# Mutating a minibinder against an ATP-binding cassette domain-containing protein

The target is an ATP-binding cassette domain-containing protein from Bacteroidota.

Target sequence: MQIELKNIAPKFLEKEKIANSQVWQKKLFFEKGRKIQIVAPSGSGKTSLIHFLYGLRNDYAGSIFFNNKNVKDFDNIQLAKMRAIHMSIVFQDLRLFKEHNTFQNIEIKRALAPYHSVSQISEMAERLGIKNKLTQQAETCSYGEQQRIAIIRALQQPFDLIVLDEPFSHLDENNSKIALNLIEEEAAQRNASIILADLHELPFFKADTTIYL

Starting binder sequence: MKDNKDIKKQVDKMAKKVYKKLKKGKSKKDNKKIIEELKLIISMALSLIDGGDDDMKKLAFKLYKILKELDKQ

A model of the two together, with the target as the first chain:
Amino acid sequence: MQIELKNIAPKFLEKEKIANSQVWQKKLFFEKGRKIQIVAPSGSGKTSLIHFLYGLRNDYAGSIFFNNKNVKDFDNIQLAKMRAIHMSIVFQDLRLFKEHNTFQNIEIKRALAPYHSVSQISEMAERLGIKNKLTQQAETCSYGEQQRIAIIRALQQPFDLIVLDEPFSHLDENNSKIALNLIEEEAAQRNASIILADLHELPFFKADTTIYL
Amino acid sequence: MKDNKDIKKQVDKMAKKVYKKLKKGKSKKDNKKIIEELKLIISMALSLIDGGDDDMKKLAFKLYKILKELDKQ
């Protein structure tokens, strides 16, 4: 998926922060299959940018284009289809179904547009060290375990873009590298772009481009 | 693009239409069409789910169970 950002800006960000951004009120173009790191310190508008990219909010100036189509021209059904097969996400707040178990959280997403068979859920859980948590209720898992649930869930669908919002904040460096390697393998298989947003630059993420929000 | 209240109303309306189709006898060809409608509704509901929207969460899993039952046929 080609991505173009044309002069986008949120309503409520200070003018000086907008002027100093490498993203706000800029013209950016990302080719298919690129790894992009967004360094987004507190108050930079990271959450707003993620929501604009995922089509959850449209209260911004300027335009976002996916494959030369303006996102503001999509209706709710078209956006839902885009999110089901073209865009995946790991939210910072994870948005797990806390009352449901690990497997249920992952499988409800896989069932909508299966990229992988059900057996891959167990294999990915083993790789990320949470296989013994598959039948455990999500809210009783540690936050780092919940982050790994959300990562596995995001990888069950087709996508041309995966957006990652502070996906490793509660993982140690070794587990972060393991999770990142899995995400990179899955994105490469799809020839998909990765957008990783974090408060600080992640030195183990070898991005094609690093952009300061 | 519409606010969460408008999307929720749309999801509820679409779900009611699918329930009516399920009550009228179904063929195997009709099941494939209903499955695609369910997938779309669940996808829309999933985009709205946060920790505070129990109705959309309950709807998503209710429709998911129906999806799985139809997919067995």

Every structure and outcome here is predicted by computation, and none has been measured.

## 1. What does L40I/F61M do to the starting binder?

Result: Predicted binding is essentially unchanged, and the starting design stays. In binder helix 2, I40 keeps leucine's contact with target I77 and also reaches K81. In helix 3, the slimmer M61 still lies against target F97 and H100 but gives up I108. Both swaps preserve hydrophobic character, which may explain the tolerance.

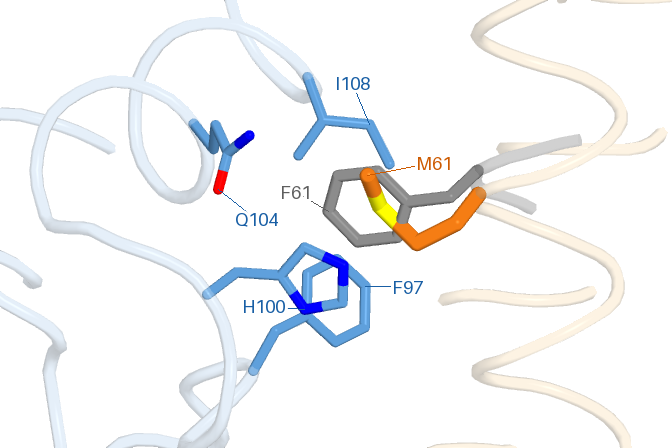
F61M near target F97, H100 and I108, with the old side chain gray, the new one orange and target residues blue. Here and below, any dashes link polar atoms that lie close in one sampled model; the text follows the consensus of the predictions, so the two can differ.

## 2. How does K2L/I7Q/S47A/K57Y compare?

Result: It scores level with the start and is not kept. In helix 3, Y57 retains lysine's contact with target F97 and adds a hydrogen bond to H100, while A47 in helix 2 only grazes target R83, where serine rested. Binder positions 2 and 7 meet target N76 much as before.

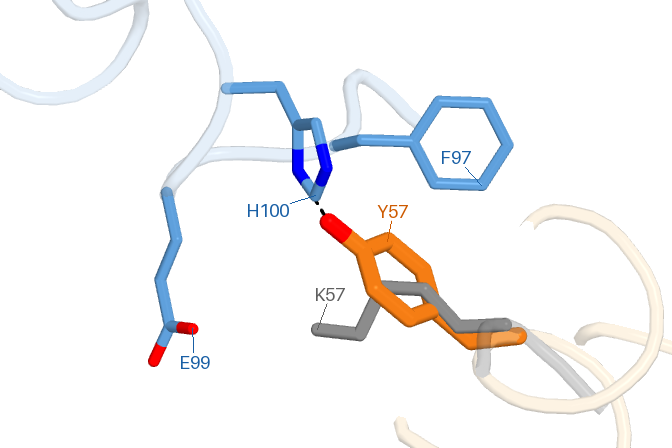
K57Y beside target F97, E99 and H100.

## 3. What happens with Q10K/K39L?

Result: Predicted binding is reduced, so the start remains the best design so far. Binder Q10, in helix 1, hydrogen-bonds to target N76, whereas lysine there only brushes I77. In helix 2, L39 contacts target L112 just as lysine did. The lost bond is a possible cause, but the mutations are not separated.

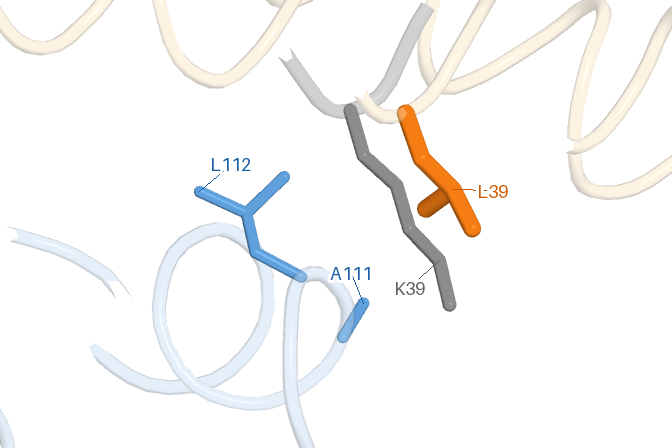
K39L beside target A111 and L112.

## 4. How does K39R/I42H/K57M/Y64R fare?

Result: The calculation strongly disfavors it and finds no reliable bound arrangement. In the starting binder, K39, I42 (helix 2) and Y64 (helix 3) together cover target I108, A111 and L112, while K57 rests on F97. Histidine and arginine plausibly suit that nonpolar patch poorly, though there are no trustworthy new contacts to check.

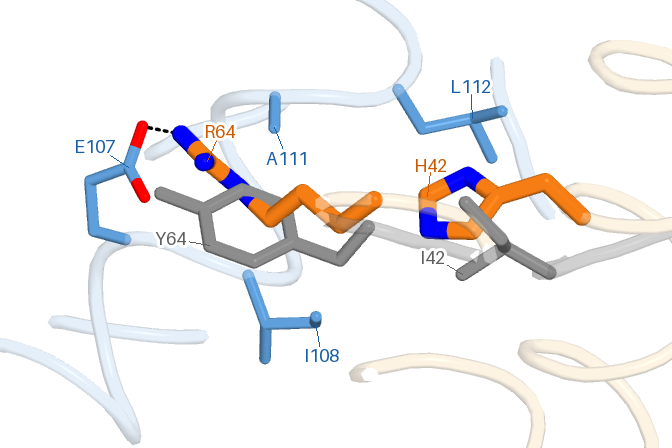
Y64R and I42H with target E107, I108, A111 and L112.

## 5. What is the effect of N4E/I7R/F61M/Y64F?

Result: Predicted binding is improved, and all four mutations are carried forward. In helix 1, R7 keeps isoleucine's contact with target N76 and hydrogen-bonds to the L56 backbone, despite the like charge of target R83 nearby. F64, lacking tyrosine's hydroxyl, shifts from target I108 and A111 to E107 and I108. M61 behaves as in variant 1, and position 4 has no stable contact before or after. No single mutation can be credited.

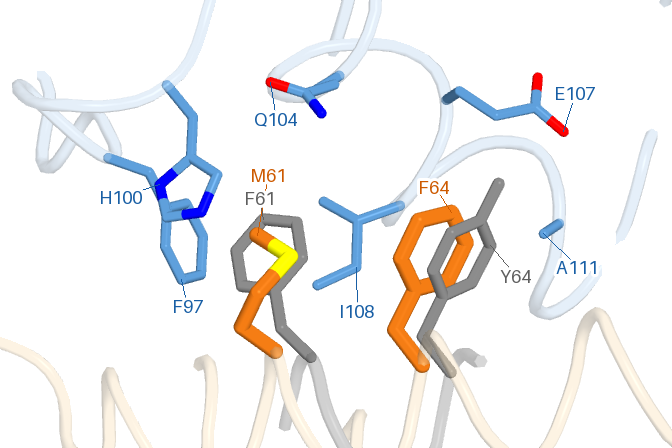
F61M and Y64F with target F97, H100, E107, I108 and A111.

## 6. Where does R7K/K39Q/L46N/L67F rank?

Result: Far below the best design so far. K7 loses the bond to the target L56 backbone. In helix 2, polar N46 only skims target F97, where leucine sat firmly, and binder I42 loses target I108. Q39 gains a hydrogen bond to the target L112 backbone and F67, in helix 3, settles on A111, but these apparently cannot offset the weakened hydrophobic packing.

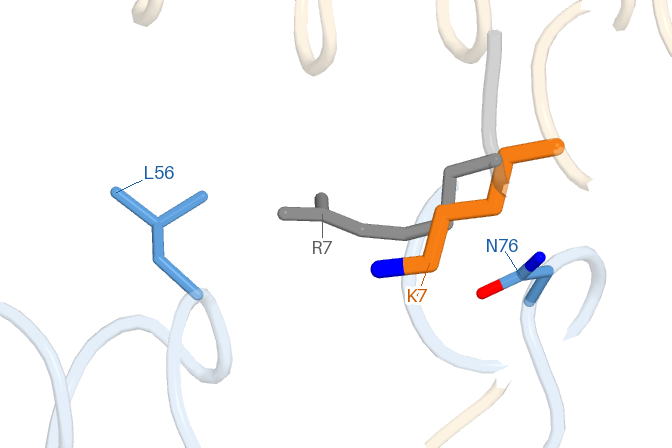
R7K near target L56 and N76.

## 7. What does K39R/F64W change?

Result: Predicted binding is sharply reduced. Locally little looks amiss: R39 still meets target L112, and W64 adds A111 to phenylalanine's contacts with target E107 and I108. However, binder S43 loses its hydrogen bond to the target A80 backbone. The larger side chains may displace helix 2, although the contacts do not settle the cause.

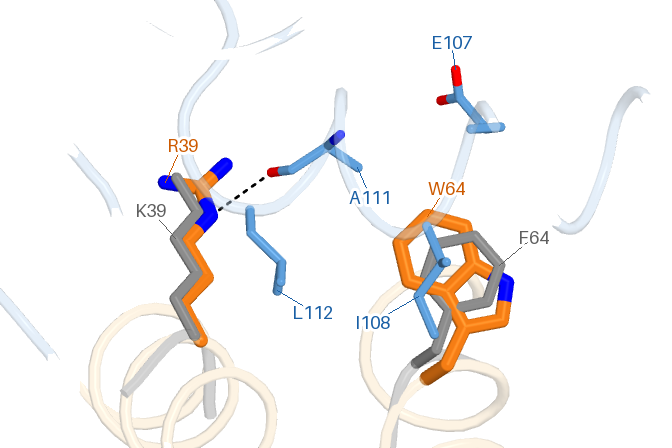
F64W and K39R with target E107, I108, A111 and L112.

## 8. How does M1L/R7E/L40H/F64S perform?

Result: It scores far below the best design so far. E7 trades the bond to target L56 for a salt bridge with R83, and the N-terminal residue loses target R57. H40 only grazes target I77, and small S64 keeps I108 but not E107. The binder's S43 hydrogen bond and its K68 salt bridge to target E107 also vanish. These scattered losses seem to outweigh the new charge pair.

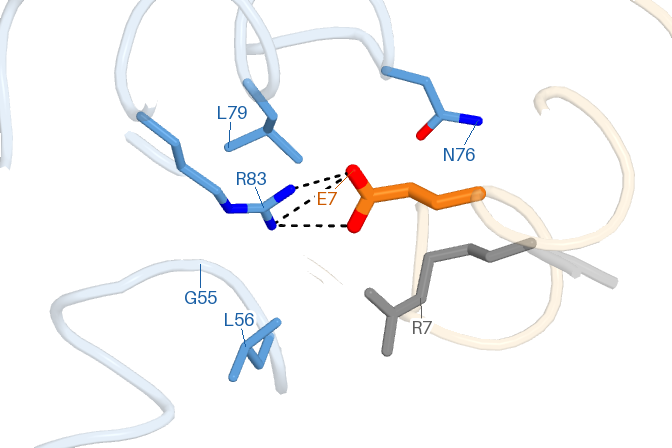
R7E near target L56, N76 and R83.

## 9. What follows from L40F/S43T/K57L/L67T?

Result: This variant is heavily disfavored by the calculation. In helix 2, T43 presses against target A80 and A84 without serine's backbone hydrogen bond, and F40 moves from target I77 to K81. L57 retains target F97, while T67 loses leucine's faint contacts. Threonine's extra methyl and the bulky ring may fit poorly here, but neither is tested alone.

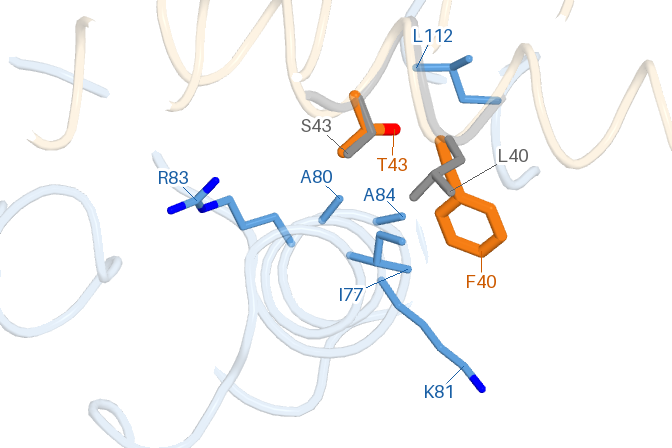
S43T and L40F with target I77, A80, K81 and A84.

## 10. What does R7L/K39L do?

Result: Predicted binding is greatly reduced. L7 still touches target N76, but its side chain cannot hydrogen-bond to L56, and L39 keeps the contact with target L112. Every variant replacing binder K39 has now fallen behind, suggesting that lysine matters in a way its contacts do not reveal.

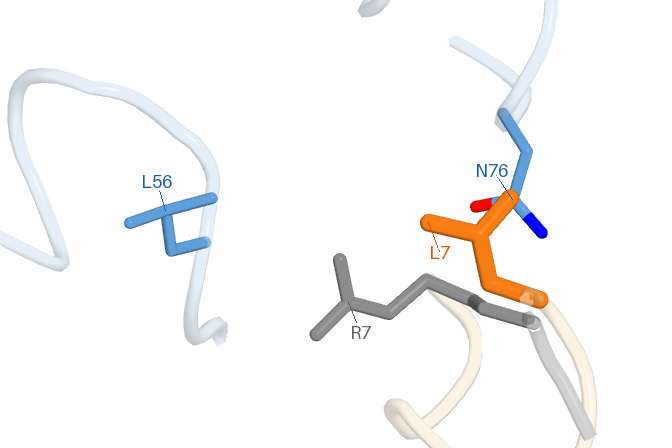
R7L near target L56 and N76.

## 11. How does M1L/R7K compare?

Result: Predicted binding is about the same, and neither mutation is kept. At the binder's N-terminus, L1 gives up target R57, while K7 keeps target N76 without the L56 bond. Both lost contacts thus appear dispensable, pointing to other mutations as the cause of the drops in variants 6 and 10.

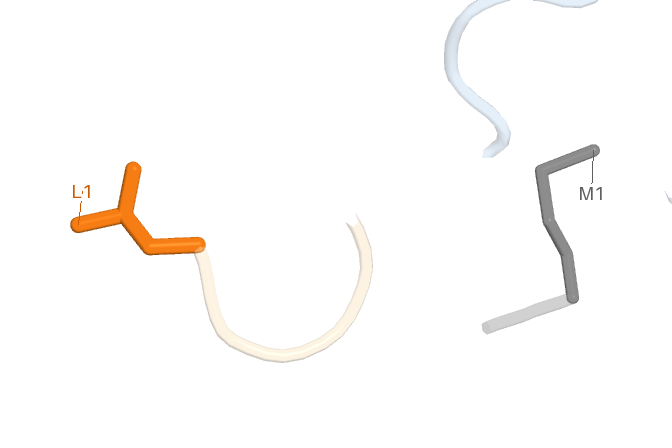
M1L, with the old binder laid onto the new pose and no target residue close enough to draw.

## 12. What is the outcome of L40A/M44V?

Result: The variant scores below the best design so far. Both mutations shorten side chains in helix 2. A40 no longer reaches target I77, and V44 only brushes target A80, where methionine covered both N76 and A80. This face of the target probably needs longer nonpolar side chains to fill the gap.

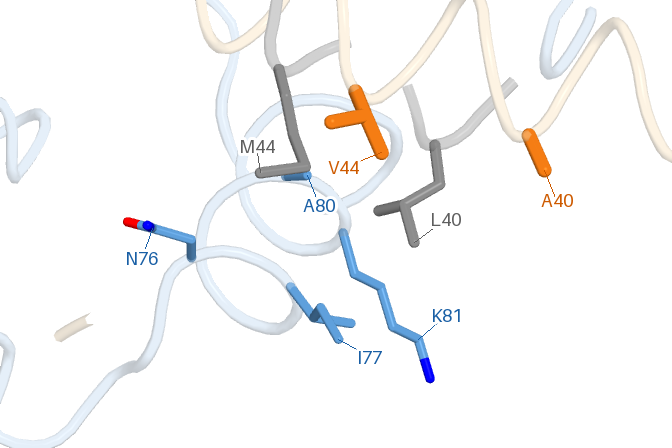
M44V and L40A with target N76, I77, A80 and K81.

## 13. What happens with S47W/L67M?

Result: The calculation shows no clear preference, and the variant is set aside. Tryptophan exchanges serine's hydrogen bond to target R83 for broad contact with target Y54, F91, R95, K109 and R153. Meanwhile, binder S43 loses its backbone bond and binder I49 loses target F97, so gains and losses may cancel. M67, like leucine, stays at the fringe.

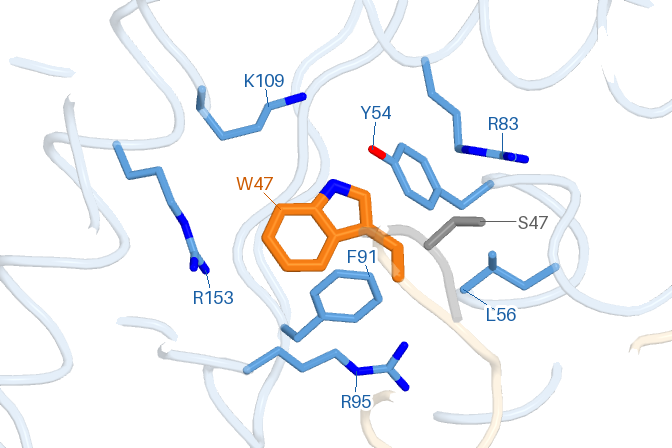
S47W among target Y54, R83, F91, R95, K109 and R153.

## 14. How does L40Y/M61H/F64K/K68F fare?

Result: It scores far lower, with no dependable model of the complex. Previously, binder L40 met target I77, M61 and F64 covered target F97, H100 and I108, and K68 paired with target E107. Making the hydrophobic face of helix 3 polar while removing its salt bridge is a likely cause.

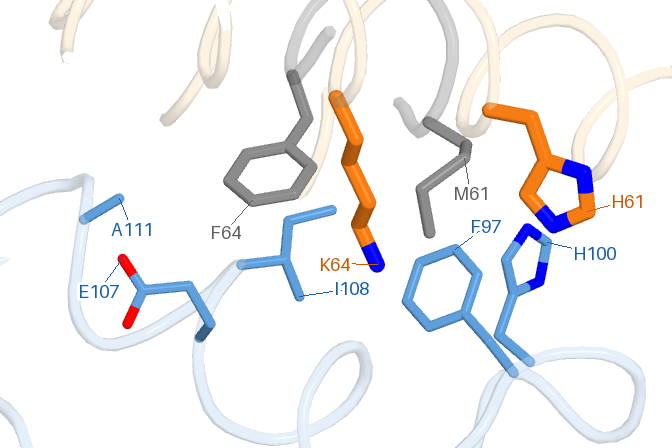
F64K and M61H near target F97, H100, E107 and I108, with the variant laid onto the earlier design's pose.

## 15. What is the effect of L40I/S47A?

Result: The calculation favors it, making it the best design so far. I40 shifts from target I77 to K81, and binder M14 takes up I77. A47 rests on target R83 without serine's hydrogen bond, while binder S43 and L46 gain packing with target A80 and K109, respectively. Helix 2 may be seated more snugly. Each mutation appeared earlier in a neutral variant, so the benefit may depend on their pairing or background.

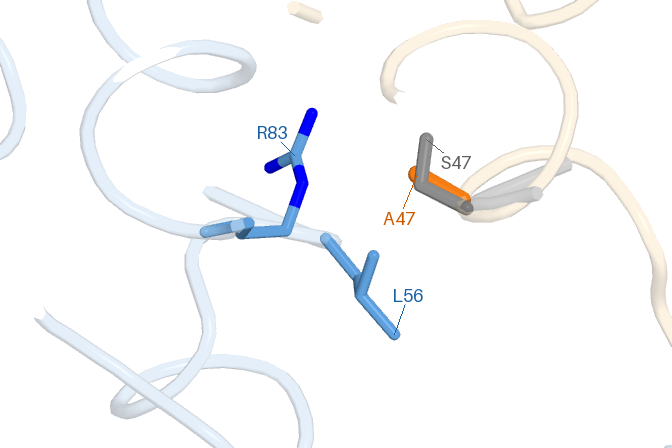
S47A near target L56 and R83.

## 16. What does M1Q/Q10L change?

Result: Predicted binding is effectively unchanged, and the mutations are not kept. Binder position 1 has no lasting contact either way. L10 loses glutamine's hydrogen bond and only grazes target N76. That bond looks optional here, hinting that K39L or the new charge at position 10 explains variant 3.

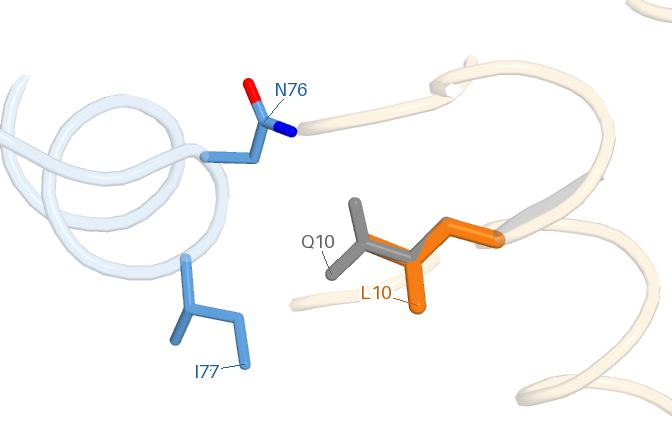
Q10L near target N76 and I77.

## What does this target want from a binder?

The best design overall is variant 15, which carries N4E/I7R/L40I/S47A/F61M/Y64F and scores above the start with a confidently predicted interface.

Final binder sequence: MKDEKDRKKQVDKMAKKVYKKLKKGKSKKDNKKIIEELKIIISMALALIDGGDDDMKKLAMKLFKILKELDKQ

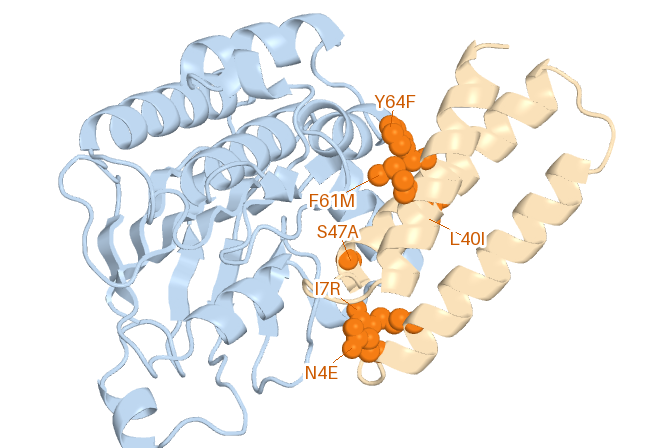
The final complex, with the target pale blue, the binder pale orange and side chains that differ from the start as orange spheres.

The predictions favor hydrophobic coverage of target F97, I108 and L112, supplied by binder I42, L46, I49, M61 and F64. Along target I77, A80 and K81, they favor medium-sized nonpolar side chains at binder positions 14, 40 and 44. A small serine at binder position 43 hydrogen-bonds to the target A80 backbone, alanine at 47 fits against target R83, and lysine at 68 pairs with target E107. Binder positions 1, 7 and 10 tolerate some change.

The predictions disfavor variants that replace binder K39, put polar residues at 42 or 46, shrink 40 and 44 together, or place tryptophan, serine or a positive charge at 64. All of these changes came in combinations, so their individual effects remain inferences. Extra hydrogen bonds or salt bridges do not by themselves ensure better predicted binding, and the hydrophobic fit appears to matter more.